An isoleucine on a strand of the target, an ASCH domain-containing protein, offers a hydrophobic spot in a site otherwise rich in lysines, tyrosines and small polar residues. The designs below are variants of a 68-residue minibinder modelled against this site.

Target sequence: MKINYNGQEIEAYSLIMTKENALDILNGKKSIETRMLSAKYEKMFTDFAQVDENEKFRKAGREQECQPILRTDIEAIHFYSTGAPWTLDVAIDEIGIGEITEEGIKFMHDEFDFHDFDEQLEDFKKNPPEEVPLFYYLHICEIIHHDGLK

Starting binder, the first lead: NFENLTEAIDNYEDGELDKVMQIIKKRLKTKKEKKAFYDYMLKNQKDFEHLLGKKLYKEVVAELKKLI

Every structure and binding outcome here is computed rather than measured.

Problem. Binder D10, in helix 1, forms salt bridges with target R35 and K40, touches I16 and Y41, and hydrogen-bonds to Y41. What is the expected binding outcome of D10W?

Solution. Probably greatly diminished binding. No reliable bound arrangement emerges. Tryptophan is bulky and uncharged, so it presumably cannot replace a small carboxylate between two positive side chains.

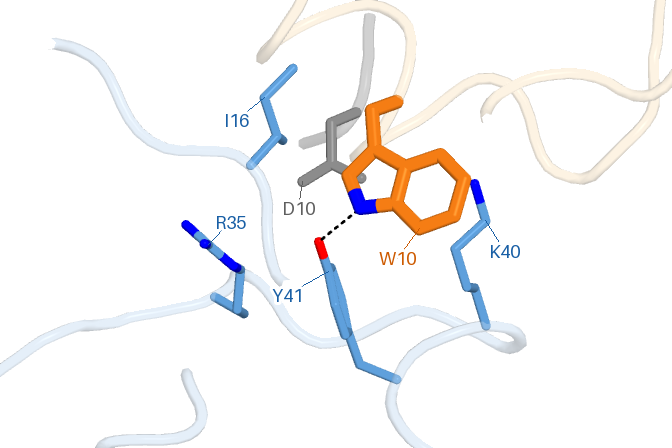
D10W, with the old side chain gray, the new one orange, and target I16, R35, K40 and Y41 blue. These views use one predicted model apiece and draw its polar contacts as dashes; the discussion ignores those that don't recur across predictions.

Problem. Binder T6, in helix 1, rests on target I16, while binder D14, in a loop, touches target A39 and hydrogen-bonds to its backbone. Is T6F/D14F a help, a hindrance, or neither?

Solution. A major hindrance, by prediction. The binder cannot be placed with confidence. Crowding by the rings or loss of the hydrogen bond could be responsible, but the two edits cannot be separated.

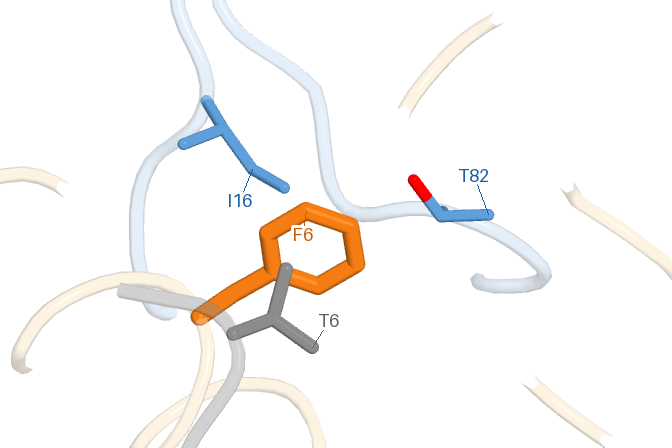
T6F beside target I16 and T82.

Problem. The current lead still pairs its D10 with target R35 and K40. Would a D10P variant be preferred for engaging the target?

Solution. No, the current lead is predicted to bind far better. The variant's placement is uncertain. Proline removes the charge and probably also disturbs helix 1.

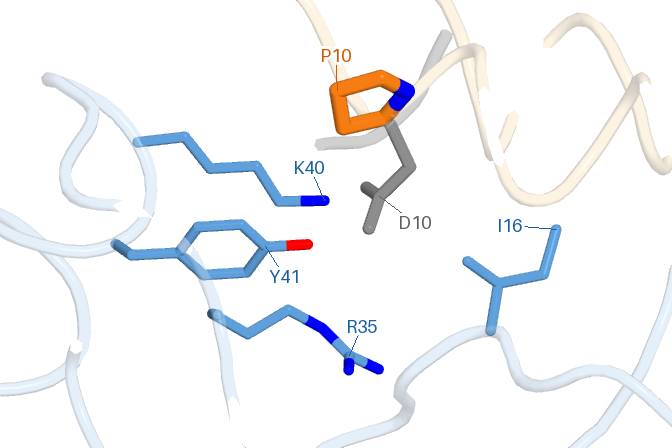
D10P among target I16, R35, K40 and Y41.

Problem. Binder Y40, in helix 3, touches target T82 and hydrogen-bonds to its side chain and backbone. Binder L51, in helix 4, lies against target I16. Where does Y40E/L51I land relative to the current lead?

Solution. Above it in predicted binding, so both edits carry forward. Binder E40 hydrogen-bonds to target T82, while I51 keeps the target I16 contact and adds a backbone hydrogen bond to target K40. Binder D10 and N11 gain hydrogen bonds to target K40 and M36 respectively, and binder E7 now lies near target E33. The added bonds may explain the gain, though neither edit can be credited alone.

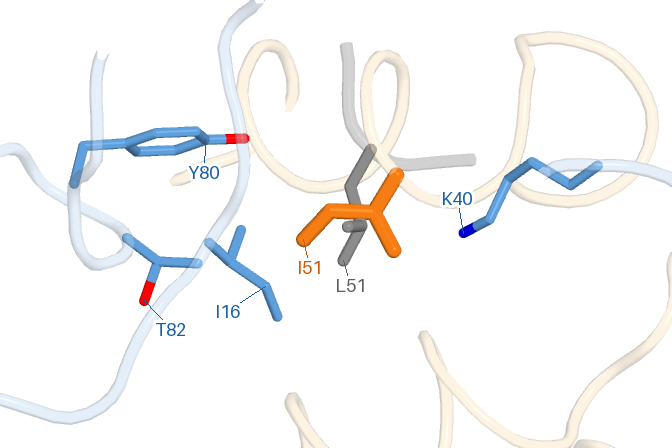
L51I with target I16, K40, Y80 and T82.

Problem. Binder D47, in helix 4, nestles against target Y80 and T82 and hydrogen-bonds to the G83 backbone. Is D47E harmful or helpful?

Solution. Very harmful, the prediction suggests. E47 keeps target T82 and G83 but loses Y80. Binder E3 loses its hydrogen bond to target S81, and binder T6 leaves target I16. With charge unchanged, the extra methylene probably shifts how the binder sits.

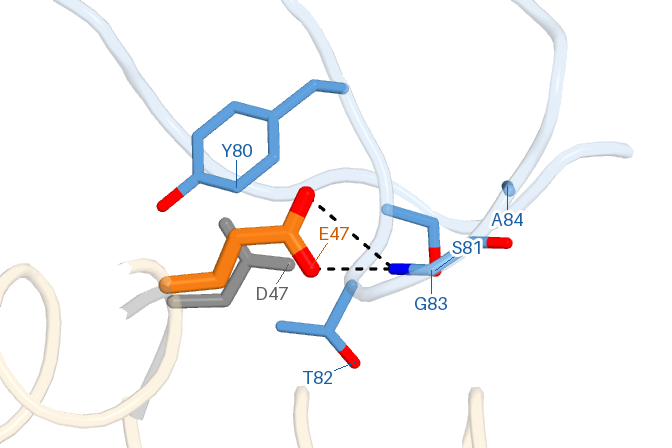
D47E beside target Y80, S81, T82, G83 and A84.

Problem. Binder T6 touches target I16, and binder D47 meets target Y80, T82 and G83. What is the expected binding outcome of T6I/D47P?

Solution. Probably much weaker binding, with no trustworthy complex to inspect. Proline may distort helix 4 and cannot supply aspartate's polar contact, although T6I could also contribute.

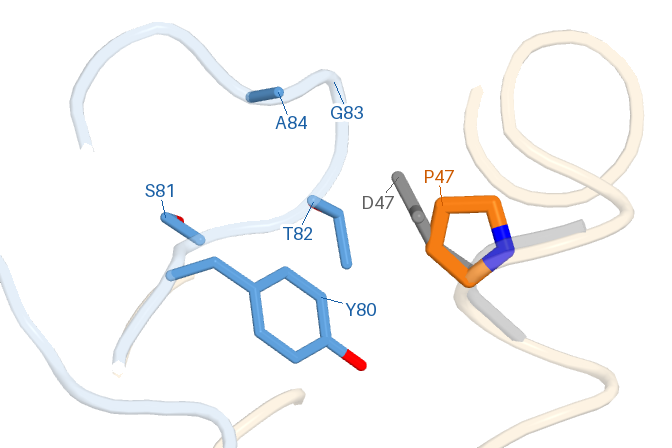
D47P laid onto the earlier design's pose, with target Y80 through A84.

Problem. Binder E7, in helix 1, sits close to target E33. What is the verdict on E7M: help, hindrance, or neither?

Solution. A predicted help, and this design becomes the current lead. M7 settles against target I16 and M17. Trading like-charge repulsion for hydrophobic contact seems to outweigh the loss of binder N44's contacts with target T82 and G83, and of binder D10's backbone hydrogen bond to target K40.

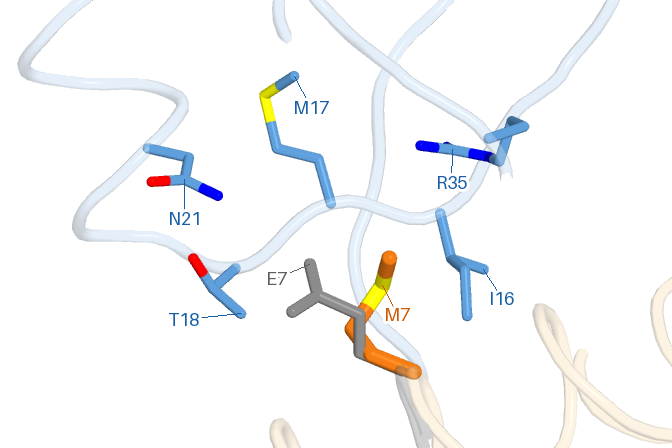
E7M with target I16, M17, T18, N21 and R35.

Problem. Binder N11, in a loop, touches target M36 and hydrogen-bonds to its backbone. Binder K35, in helix 3, has no consistent partner on the target. Would N11Q/K35R be preferred over the current lead?

Solution. Yes, it is expected to bind better, and both edits stay. Q11 makes a backbone hydrogen bond to target S38, binder D10 regains its backbone bond to target K40, and binder E13 now lies against target A39 and K40. Binder R35 makes no lasting contact. A better-seated loop is plausible, but neither edit is tested alone.

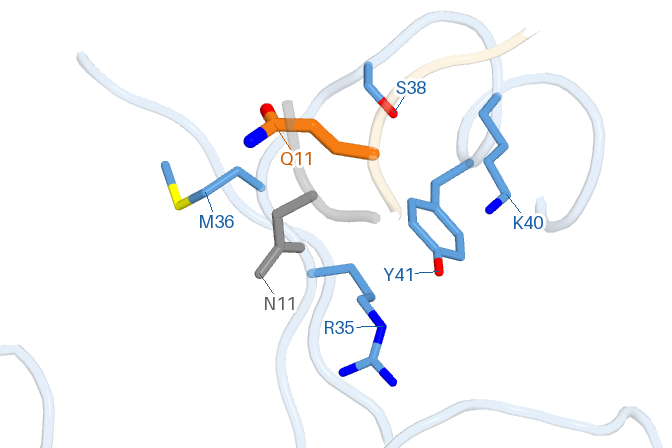
N11Q near target R35, M36, S38, K40 and Y41.

Problem. Binder Q11 has that backbone bond to target S38, while binder N44, in another loop, only grazes target T82 and G83. Where does Q11Y/N44I land relative to the current lead?

Solution. Below it, as modelled. Y11 contacts target R35, M36 and Y41 and hydrogen-bonds to the M36 backbone, while I44 rests on target T82 and G83. However, binder D10 loses its salt bridge to target R35 and its packing against Y41. The tyrosine may be competing for the aspartate's partners.

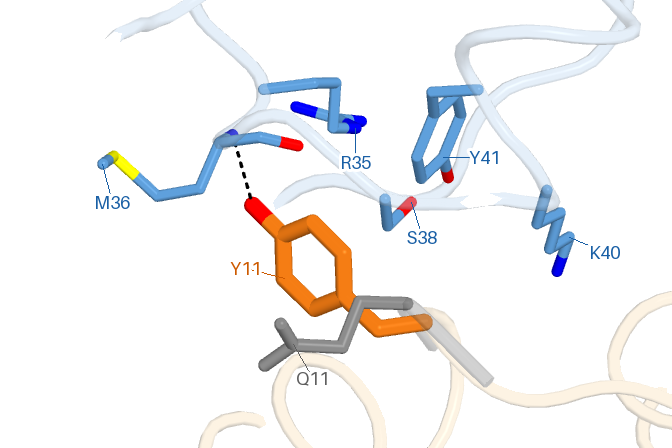
Q11Y near target R35, M36, S38, K40 and Y41.

Problem. Binder loop residue E13 lies along target A39, K40 and K43, forming a salt bridge with K43. Binder I51 touches target I16 and makes a backbone bond to K40. Is E13Q/I51A harmful or helpful?

Solution. Strongly harmful to predicted binding. Q13 keeps target A39 and K40 but loses K43. A51 makes backbone hydrogen bonds to target K40 and Y80 but no longer reaches I16, and binder H50 loses its bond to target Y80. Lost charge pairing and lost hydrophobic contact may both matter.

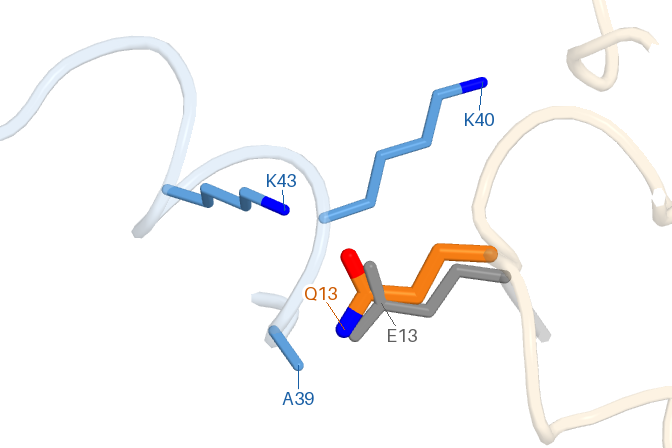
E13Q beside target A39, K40 and K43.

Problem. Binder T6 leans on target I16, and binder F48, in helix 4, on target T82. What binding outcome is expected of T6Y/F48Q?

Solution. Probably diminished binding. Y6 contacts target T82 instead of I16, and Q48 touches and hydrogen-bonds to the same threonine. Binder D47 loses its hold on target T82 and G83, suggesting that the new contacts displace more useful ones.

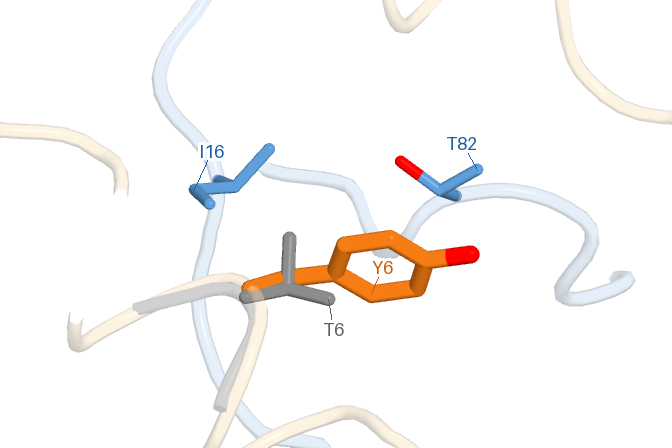
T6Y with target I16 and T82.

Problem. Binder E3, in helix 1, touches target T18 and hydrogen-bonds to S81 and the K19 backbone. Binder D10 engages target I16, R35, K40 and Y41. Is E3T/D10M a help, a hindrance, or neither?

Solution. A severe hindrance in the prediction, which yields no dependable binding mode. This fits the other replacements of D10, all of which remove its charge, though E3T may add to the damage.

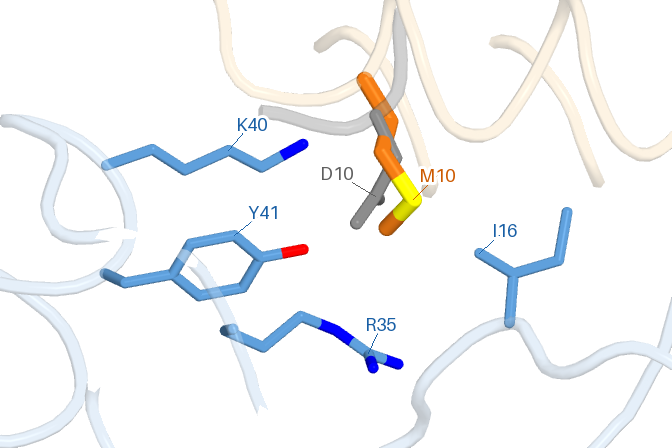
D10M among target I16, R35, K40 and Y41.

Problem. Binder T6 contacts target I16, and binder E13 reaches target A39, K40 and K43. Would T6V/E13D be preferred over the current lead?

Solution. No, the current lead is computed to bind better. V6 still touches target I16, but D13 has no stable contact, and gains by binder Q11 and Y12 around target M36 do not compensate. Aspartate keeps the charge but is probably too short to reach target K43.

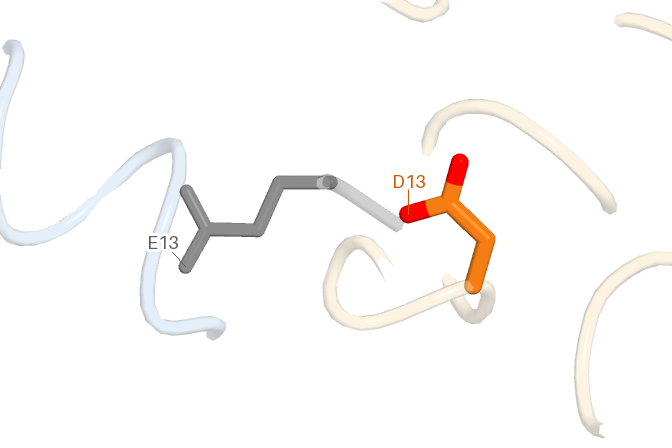
E13D, with the old binder laid onto the new pose and no target residue close enough to draw.

Problem. Binder N44 brushes target T82 and G83, while binder I51 meets target I16 and K40. Where does N44M/I51F land relative to the current lead?

Solution. Far below it in predicted binding. M44 touches target G83, and F51 spans target I16 and T82 but loses the backbone bond to K40. Binder E3 and E13 also lose contacts, so the added bulk may push the binder out of position.

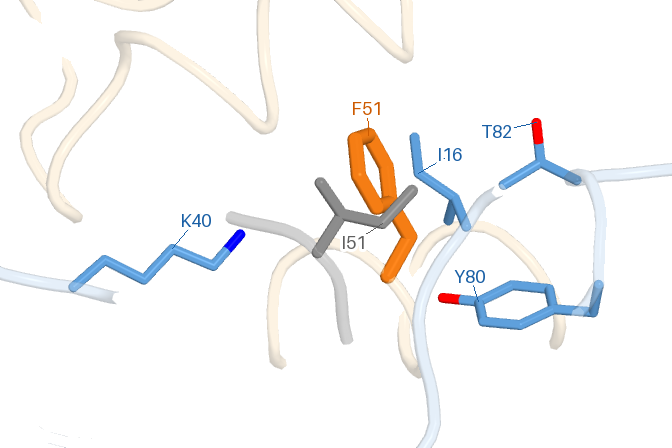
I51F with target I16, K40, Y80 and T82.

Problem. Binder D47 touches target Y80 and T82 and bonds to the G83 backbone. Is D47W harmful or helpful?

Solution. Harmful, according to the prediction. W47 covers target Y80, T82, G83 and A84 but lacks the hydrogen bond, and binder D10 loses its salt bridge to target R35. Broader packing apparently does not repay these polar losses.

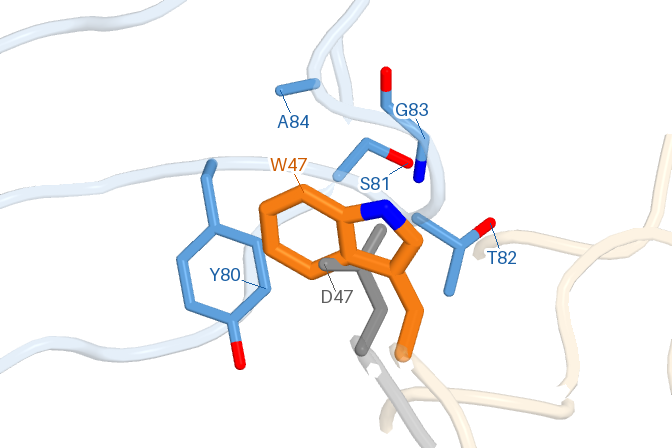
D47W beside target Y80 through A84.

Problem. Binder M7 rests on target I16 and M17, and binder D47 engages target Y80, T82 and G83. What is the expected binding outcome of M7D/D47S?

Solution. Probably sharply diminished binding. D7 only skims target I16, M17 and T18, and S47 retains just target T82. Both shorter side chains give up contacts, so either or both may cause the drop.

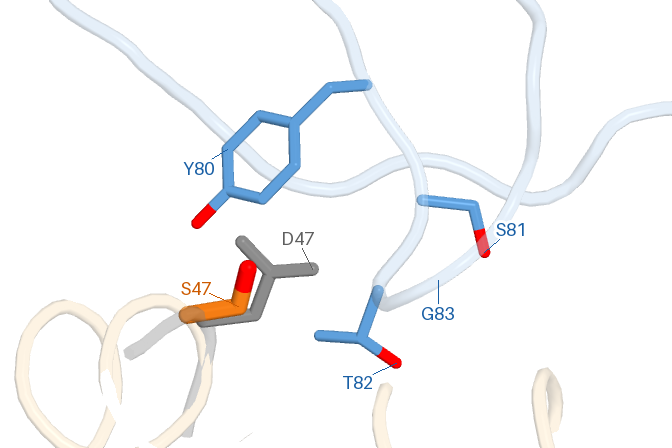
D47S beside target Y80, S81, T82 and G83.

The best design overall carries E7M/N11Q/K35R/Y40E/L51I. It ranks far above the start in predicted binding, and its interface is modelled with confidence.

Final sequence: NFENLTMAIDQYEDGELDKVMQIIKKRLKTKKEKRAFYDEMLKNQKDFEHILGKKLYKEVVAELKKLI

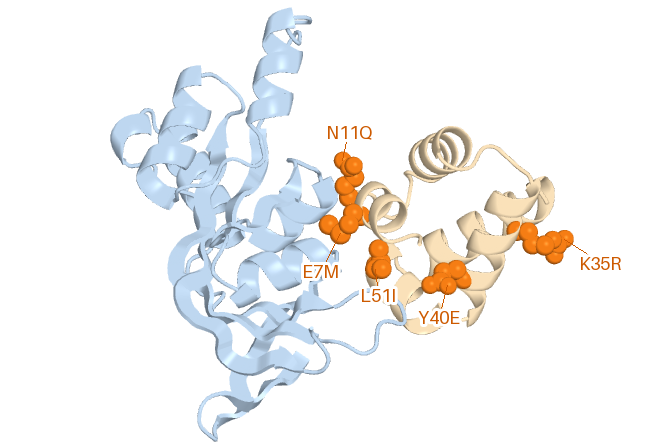
The final complex, with the target pale blue, the binder pale orange, and side chains that differ from the start as orange spheres.

The predictions favor a binder anchored by two aspartates: D10 between target R35 and K40, and D47 against target Y80, T82 and G83. Around target I16 they favor moderately sized side chains, with methionine at binder position 7 best supported, alongside T6 and I51. Evidence from paired edits also supports glutamate at binder position 13, long enough to reach target K43, and glutamine at position 11. Binder E3, F48 and H50 complete the modelled interface, though none is tested alone.

The predictions argue against proline in the contacting helices, acids at binder position 7, new aromatic rings at the interface, and swaps between aspartate and glutamate at positions 13 and 47, where length appears to matter even when charge is kept.